Client: My target is a GCN5-related N-acetyltransferase from Staphylococcus, and my binder is an antibody Fv.

Target sequence: MIKKVETAREYEDVLDIRKIVFVEEQGVSLEEEIDEFETIAQYMIAYNDDHQPIATARFRDVNGIAKIERVAVLKSERGQGTGKALMRALEQEAQRQGFRHFKLGAQTHAIPFYESLGYQAYGDQFLDAGIPHYYMEKHL

Starting design: VH: QVQLVQSGAEVKKPGASVKVSCKASGYDFVNSLIHWVRQAPGQGLEWMGRIFDFAGVRKYAPRLQDRVTMTRDTSTSTVYMELSSLRSEDTAVYYCAREQNPPHYYWGQGTTVTVSS VL: DVVMTQSPLSLPVTLGQPASISCKSSQSLQNDDGENFLNWFQQRPGQSPRRLIYWASNRQSGVPDRFSGSGSGTDFTLKISRVEAEDVGVYYCMQSFKSPTTFGQGTRLEIK

The predicted pose of the binder on its target:
């Protein structure tokens, strides 16, 4: 099940996934992972059939554009379509709120994944936490 | 509507500590930033630090980082600011402020702390 | 630290006339997305501050539309289109882009 985060418990699940994926697996410090946008972003959470949290992403309003951030899927759940389902649910929720233009910063290795969802890379490479990225966007 | 209610005025001697509480009433979604800001008599606003209400991640102003501690109790929706080794120049009104989603910024009523020998 | 410089520091205004307050930062407050992390607060005599404008130009819910914010990068402005008696107080800009968060010195608005 994939839903918009509405409770403190669900937000705890978001942070647990982000700690596993970004802090433990990728080595981002907790202070860098938790930023000032935590309180203005909207969050999506995915649970498996045993009600365990397995994936999350957030989006925020940047001048009418839905900026997608903090896309994380637990290692055990990768390669099973979970990430695509999460992104589609996020896009559907944002579209319901009136968003038609989406953007994100993709790690270089993840570009093909976002291309399969209709995103196109633009601009120059940049570094975020020392990791190469490109901006990508999609218009509905 | 969210209200922030702070603990009462304090009179302290130099070298003591003070602990000010800030309790939120209203809905308890814990995804918020709590700032502490002080205002010395007749002066402007000085940011002391912030705590992310849920994760307990803290940032302090470098000038105060050796003397300030911010903590929280999520079960009571209360944040605490403790300032140690008080000096006369710490005499001020101490405010908590809650920044949350949807975009709102709420202020407590202020707590007067007077440090005199 | 990012230094926030307000001008004027004292602003006497005739009722019903416009007022304008400048805030300049020693560093850009703009992120890669073009967002400017500049807030405006009002403190009426004897009261806690309240936010008027967030992120340079967004008016806080419940704030009258005579208040507006503009600017980007290092130069920002708060405007009051027609000053009312209730607007007396001190106005502060605040940046939240770089740690530590810093305020301007304040601008005292008075009715002359």
């Amino acid at each position: 099940m994939i839903k918009k985060v509405e409770t403190a418990r669900e937000y705890e699940d978001v942070l647990d996934i982000r700690k596993i994926v970004f802090v433990e697996e990728q080595g981002v410090s907790l202070e860098e992972e938790i930023d000032e946008f935590e309180t203005i972003a909207q969050y999506m959470i995915a649970y498996n059939d045993d009600h365990q949290p397995i994936a999350t992403a957030r989006f925020r309003d940047v001048n009418g554009i839905a900026k997608i951030e903090r896309v994380a899927v637990l290692k055990s759940e990768r390669g099973q379509g979970t990430g695509k389902a999460l992104m589609r649910a996020l896009e559907q929720e944002a579209q319901r709120q009136g968003f038609r233009h989406f953007k994100l910063g993709a790690q270089t290795h993840a570009i093909p994944f976002y291309e399969s969802l209709g995103y196109q890379a633009y601009g120059d490479q940049f570094l975020d936490a020392g990791i190469p990225h490109y901006y990508m966007e999609k218009h509905l | 509507q969210v209200q922030l209610v702070q603990s009462g005025a304090e009179v302290k001697k130099p070298g003591a500590s003070v602990k000010v509480s800030c309790k939120a009433s209203g809905y308890d979604f814990v995804n918020s930033l709590i700032h502490w800001v002080r205002q010395a008599p007749g002066q402007g606003l000085e940011w002391m630090g912030r705590i992310f209400d849920f994760a307990g991640v803290r940032k302090y102003a470098p000038r105060l980082q050796d003397r300030v501690t911010m903590t929280r109790d999520t079960s009571t929706s209360t944040v605490y600011m403790e300032l140690s080794s008080l000096r006369s120049e710490d005499t001020a009104v101490y405010y908590c402020a809650r920044e949350q989603n949807p975009p709102h910024y709420y202020w407590g009523q202020g707590t007067t702390v007077t440090v005199s020998s | 630290d990012v230094v926030m410089t307000q001008s004027p520091l004292s602003l006497p205004v005739t009722l019903g006339q416009p007022a304008s307050i400048s805030c300049k930062s020693s560093q850009s407050l703009q992120n890669d997305d073009g967002e400017n992390f500049l807030n405006w607060f009002q403190q009426r005599p004897g009261q806690s501050p309240r936010r008027l404008i967030y992120w340079a130009s967004n008016r806080q819910s419940g704030v009258p539309d005579r208040f507006s914010g503009s600017g980007s990068g290092t130069d920002f402005t708060l405007k009051i289109s027609r000053v009312e008696a209730e607007d007396v107080g001190v106005y502060y800009c605040m940046q939240s882009f770089k740690s530590p968060t810093t305020f301007g010195q304040g601008t005292r608005l008075e009715i002359k």

How does it sit on the target?

Consultant: The structures and outcomes here are computed, not measured, so real binding may differ. Numbering is sequential along each chain.

VH supplies mostly hydrophobic contacts. In CDR-H1, F29 lies against target T7 and A8, N31 against Y11, and L33 against T39. In CDR-H2, F52, F54 and V57 cover target Y11, E12, L15, L30, I34 and E38. N101 in CDR-H3 hydrogen-bonds to the target backbone from T39 to A41. VL adds charge: D33 forms salt bridges with target R60, K67 and K103, and E35 with R60. VL F37 and W55 both meet the target's own F37.

Client: What does VL N31H do in CDR-L1?

Consultant: The mutant is strongly disfavored by the calculation, so the starting design remains the parent. The asparagine only grazes target F37 and R60, yet with histidine the antibody has no reliable placement. The larger ring may fit poorly there, though such light contacts do not explain the size of the drop.

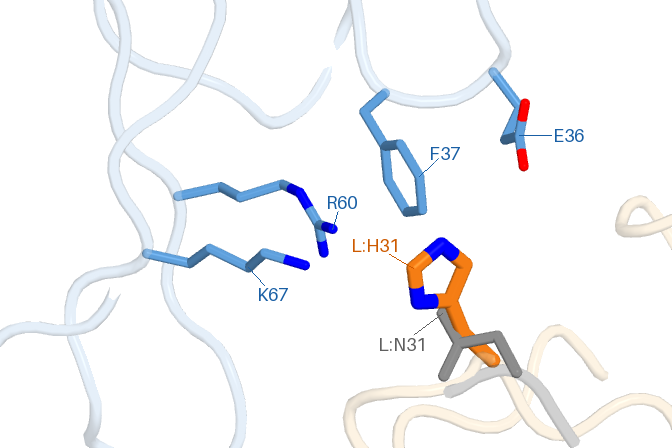
VL N31H near target E36, F37, R60 and K67, with the old side chain gray, the new one orange and target residues blue. In every panel, a dashed line is a polar contact in that particular model; the text counts only contacts that most of the models share.

Client: What about VH F29D with VL E35Y?

Consultant: That mutant is a far poorer predicted binder and is dropped. Aspartate puts a charge where a ring rests on target T7 and A8, while tyrosine cannot reproduce the salt bridge to target R60. Either could hurt, but no dependable bound structure emerges, and their effects cannot be separated.

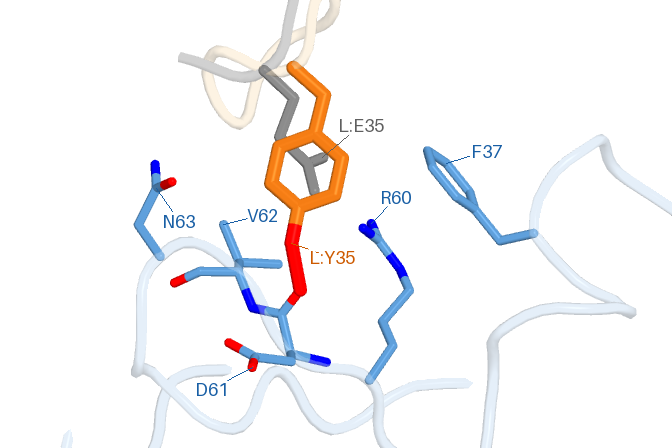
VL E35Y beside target F37, R60 and V62.

Client: And VH F54V in CDR-H2 with VH E99H in CDR-H3?

Consultant: The pair underperforms badly in silico, and the parent stays. Valine shortens a side chain that lies against target E12 and L15, and histidine replaces an acid that just brushes target T39. The mutant's position on the target is uncertain, so neither mutation can take the blame alone.

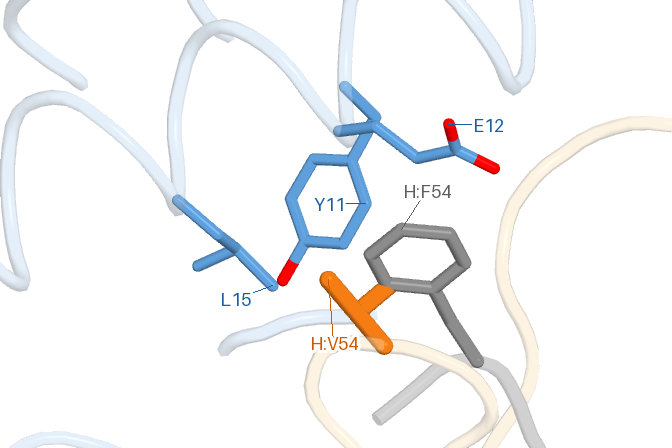
VH F54V beside target Y11, E12 and L15.

Client: How do VL N31P and, in CDR-L3, VL S96I fare?

Consultant: They are far inferior by the score and are discarded. VL N31 has only faint contact with target F37 and R60, as does VL S96 with target E36, and the mutant yields no trustworthy pose. Proline restricts the backbone and might distort CDR-L1, but the bulkier isoleucine could also contribute.

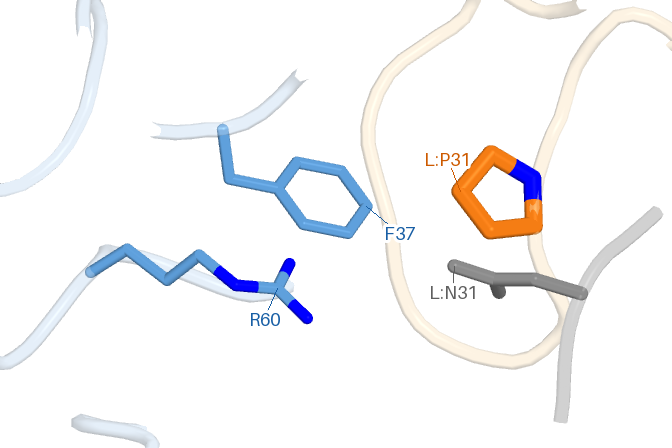
VL N31P near target F37 and R60.

Client: What about VL F97L in CDR-L3?

Consultant: It is about level with the parent by the score and is not kept. Phenylalanine skims target E36, and leucine makes no lasting contact, suggesting that the ring contributes little.

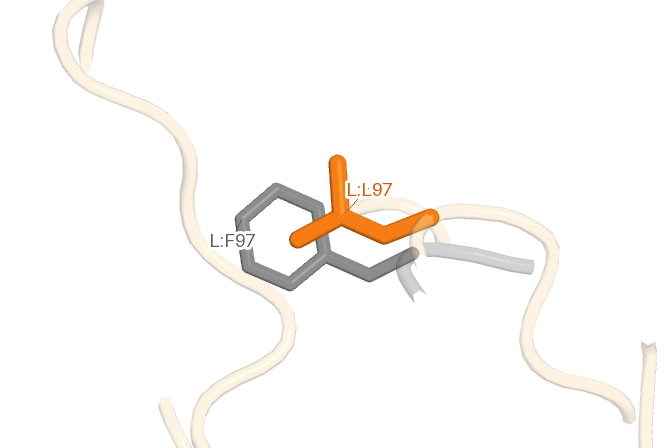
VL F97L, with no target residue close enough to draw.

Client: And VH N31L in CDR-H1?

Consultant: This mutant is predicted to bind more tightly and becomes the parent. Asparagine touches target Y11 and hydrogen-bonds to the E38 backbone. Leucine gives up that bond but nestles among target Y11, T39 and Y43. The wider hydrophobic contact seems to outweigh that loss, even though VH N101 also loses its packing and backbone-to-backbone bond with target T39.

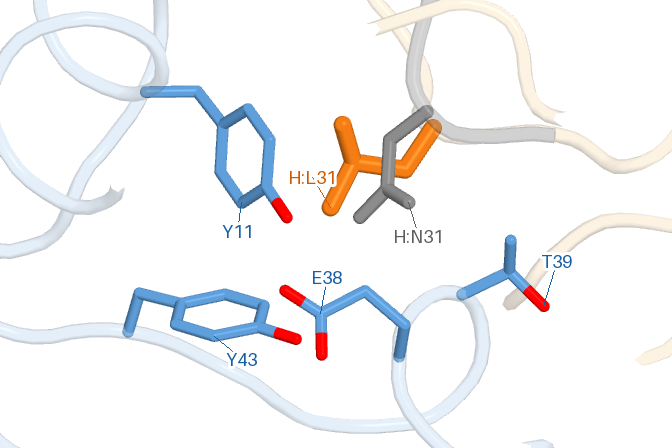
VH N31L among target Y11, E38, T39 and Y43.

Client: What happens with VL F37W in CDR-L1?

Consultant: Predicted binding is essentially unchanged, so phenylalanine stays. Tryptophan keeps the contact with target F37 and extends to E36, but the extra reach brings no evident benefit.

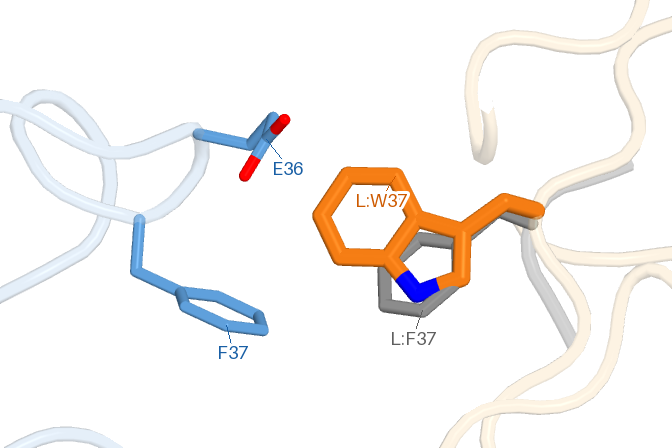
VL F37W beside target E36 and F37.

Client: And VH F29L with VL D33T?

Consultant: The calculation heavily disfavors this mutant, which is set aside. In the parent, VH F29 covers target E6, T7, A8 and Y11, while VL D33 pairs with R60, K67 and K103. No reliable complex emerges for the mutant. Neutral threonine cannot balance that basic cluster, a plausible cause, although losing the VH ring may matter too.

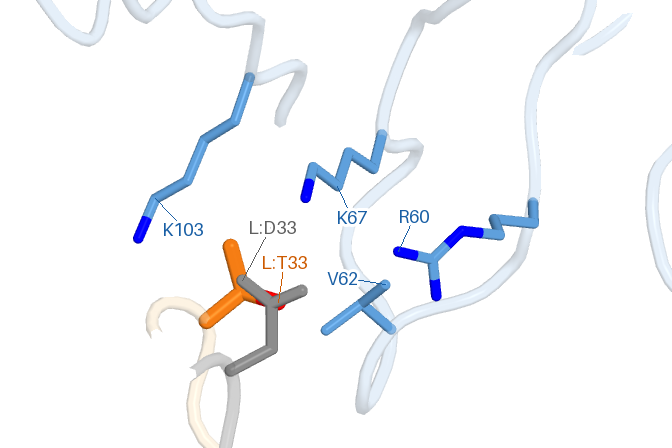
VL D33T among target R60, V62, K67 and K103.

Client: What does VH L31F do?

Consultant: It gives a poorer predicted binder, so leucine stays. Phenylalanine retains target Y11 and Y43 but loses T39. Nearby, VH F29 lets go of target Y11 and VH F52 of T39, although VH N101 recovers its T39 contacts. The flat ring apparently suits this spot less well than a smaller, branched chain.

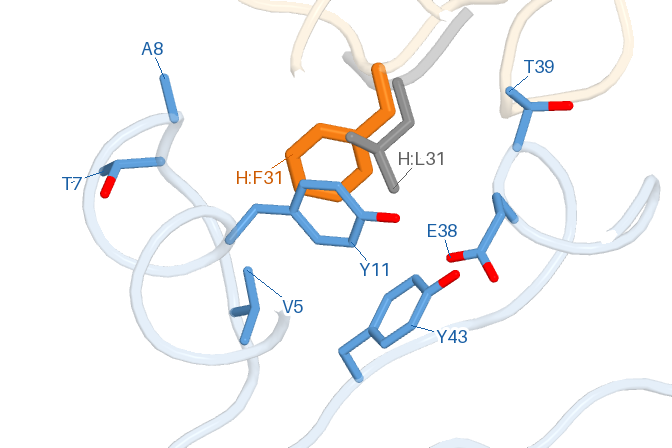
VH L31F among target Y11, E38, T39 and Y43.

Client: How about VH V30F in CDR-H1 with VH N101S in CDR-H3?

Consultant: The mutant outperforms the parent in silico, and both mutations carry forward. Neither valine nor phenylalanine at VH 30 steadily touches the target. Serine gives up asparagine's packing and hydrogen bond at target I40, and only grazes T39 and I40. These contacts do not explain the gain, and neither mutation can be credited alone.

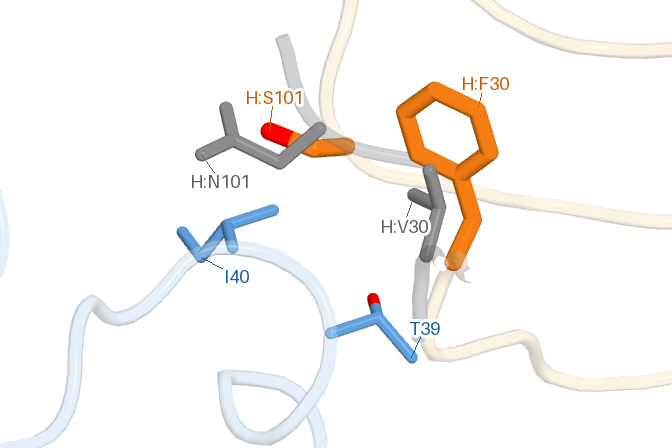
VH N101S and V30F, shown with target T39 and I40.

Client: What about VH L31N with VH S101Y?

Consultant: This one is predicted to bind far more weakly and is rejected. Asparagine regains its bond to the target E38 backbone but loses T39 and Y43. Tyrosine lies against target T39, I40 and Q42, with a backbone hydrogen bond to T39. CDR-H1 also shifts: F29 leaves target E6, T7 and A8, while F30 meets V5, E6 and T7. Undoing the helpful leucine probably accounts for some of the drop, but tyrosine's share is unknown.

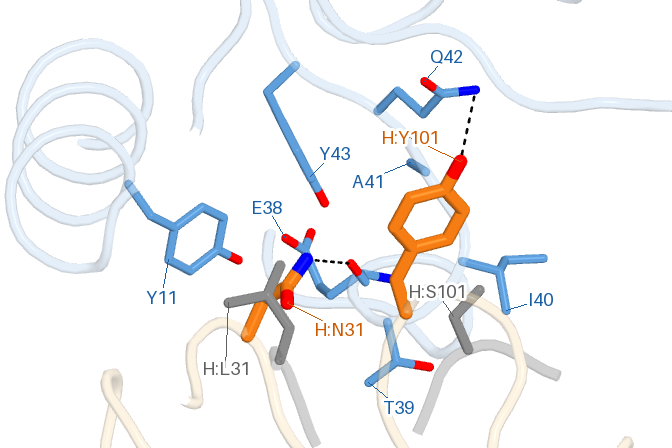
VH L31N and S101Y with target Y11 and the stretch from E38 to Y43.

Client: And VH L33F in CDR-H1 with VH R58K in CDR-H2?

Consultant: The pair is superior by the score and gives the new parent. VH L33 by now only skims target T39, whereas phenylalanine rests on I34, E36 and T39, though VH F52 loses its own T39 contact. Arginine and lysine alike just brush target E31. Fuller packing by the ring is the likelier explanation, but it is not isolated.

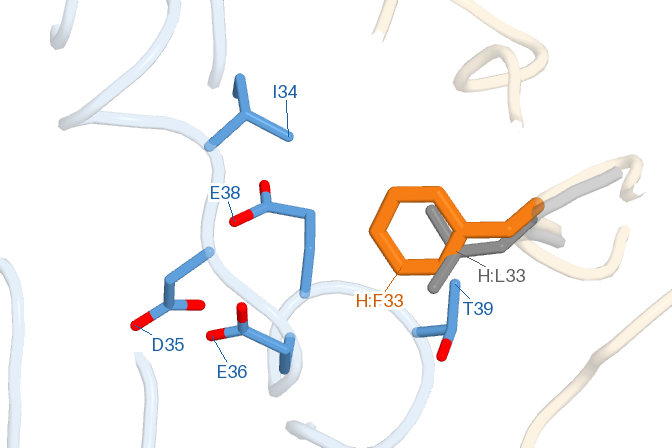
VH L33F beside target I34, E36 and T39.

Client: What does VH F54I do?

Consultant: It is favored by the calculation and is kept. In this parent, phenylalanine touches target A8 and Y11, and isoleucine holds both while adding E12. Meanwhile, VH F30 settles onto target E6, T7 and A8 as VH F29 leaves T7 and A8. The branched chain may fit the helix better, or the gain may come through that CDR-H1 rearrangement. Valine's earlier result is no clean comparison, since it comes with VH E99H.

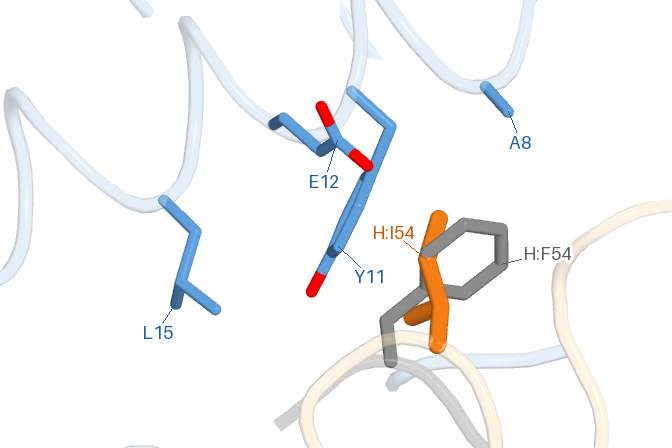
VH F54I beside target A8, Y11, E12 and L15.

Client: How do VH F30Y and VH K58G fare?

Consultant: Together they underperform in silico, and the parent stands. Phenylalanine covers target E6, T7, A8 and Y11, but tyrosine finds no stable contact, and VH F29 returns to T7 and A8. Glycine, like lysine, hardly meets target E31. The added hydroxyl may be awkward to bury, or glycine may loosen CDR-H2.

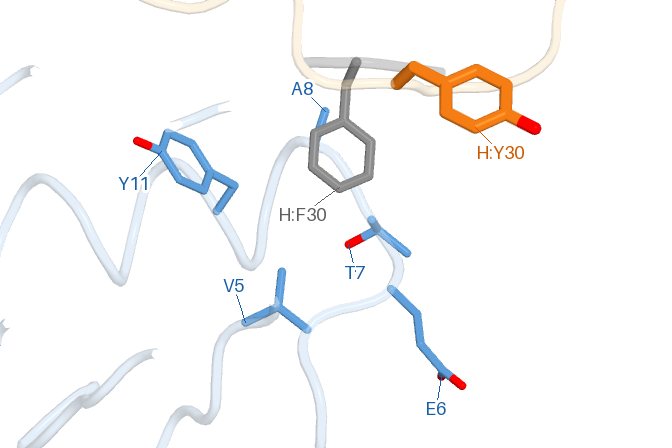
VH F30Y near target E6, T7, A8 and Y11.

Client: And VH S101M?

Consultant: The calculation has no real preference, so serine stays. Both residues rest against target I40, and the longer methionine finds no additional partner.

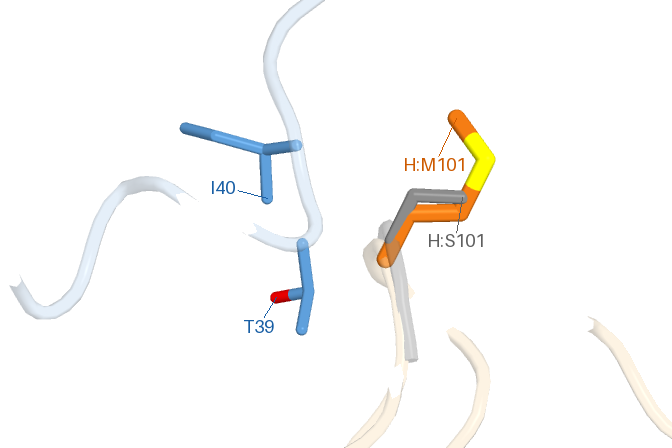
VH S101M beside target T39 and I40.

Client: What about VH Q100F in CDR-H3 with VL D32R in CDR-L1?

Consultant: The mutant is a comparable predicted binder and is not adopted. Either residue at VH 100 only grazes target T39. Arginine trades aspartate's hydrogen bond to target Y135 for packing against F126 and Y135 and a bond to the L127 backbone. VL D33 takes over the bond to Y135, while VH L31 loses target Y43. These gains and losses may cancel.

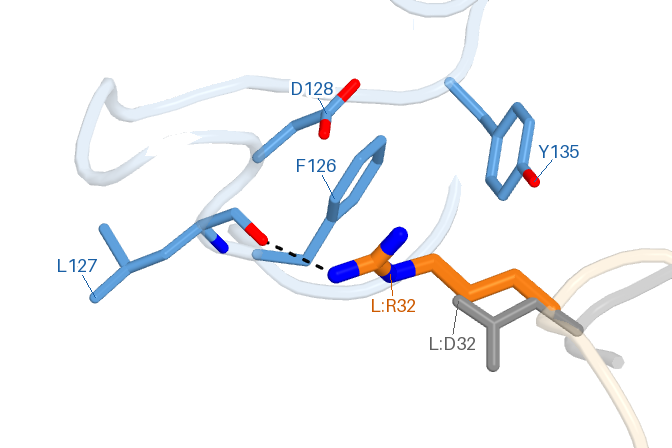
VL D32R near target F126, L127, D128 and Y135.

Client: Which design is best overall?

Consultant: The one carrying VH V30F, N31L, L33F, F54I, R58K and N101S, with VL unchanged. It is far superior to the start by the score, and its interface is predicted with confidence.

Final design: VH: QVQLVQSGAEVKKPGASVKVSCKASGYDFFLSFIHWVRQAPGQGLEWMGRIFDIAGVKKYAPRLQDRVTMTRDTSTSTVYMELSSLRSEDTAVYYCAREQSPPHYYWGQGTTVTVSS VL: DVVMTQSPLSLPVTLGQPASISCKSSQSLQNDDGENFLNWFQQRPGQSPRRLIYWASNRQSGVPDRFSGSGSGTDFTLKISRVEAEDVGVYYCMQSFKSPTTFGQGTRLEIK

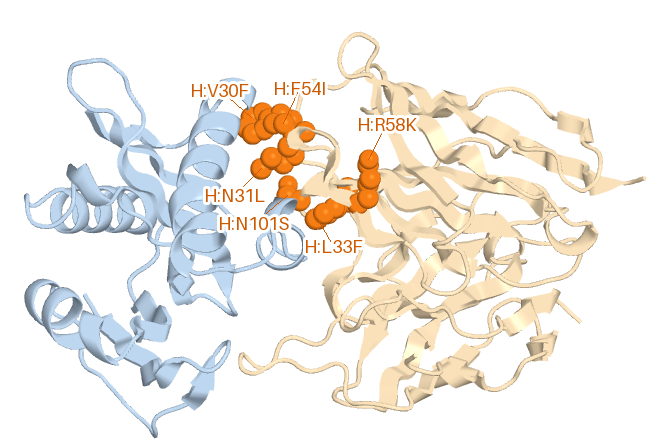
The whole final complex, with the target pale blue, the binder pale orange and side chains that differ from the start as orange spheres.

Client: So what does this target want from a binder?

Consultant: The predictions favor well-fitted hydrophobic VH side chains around target A8, Y11, I34, T39 and Y43. The clearest evidence is for leucine at VH 31 and isoleucine at VH 54, each preferred to phenylalanine in a single mutation. VH F30, F33, F52 and V57 complete that surface, although F30 and F33 each arrive with another mutation. At VH 101, beside target I40, a small serine suffices.

On VL, the predictions favor keeping acidic D33 and E35 against the basic patch of target R60, K67 and K103, with aromatics at VL 37 and 55 against target F37 and I40. They argue against histidine at VL 31 and, less certainly because the mutations are paired, against proline there, neutralizing VL D33 or E35, or replacing VH F29 or F30. Extra bulk alone, as in VL F37W or VH S101M, brings no predicted gain.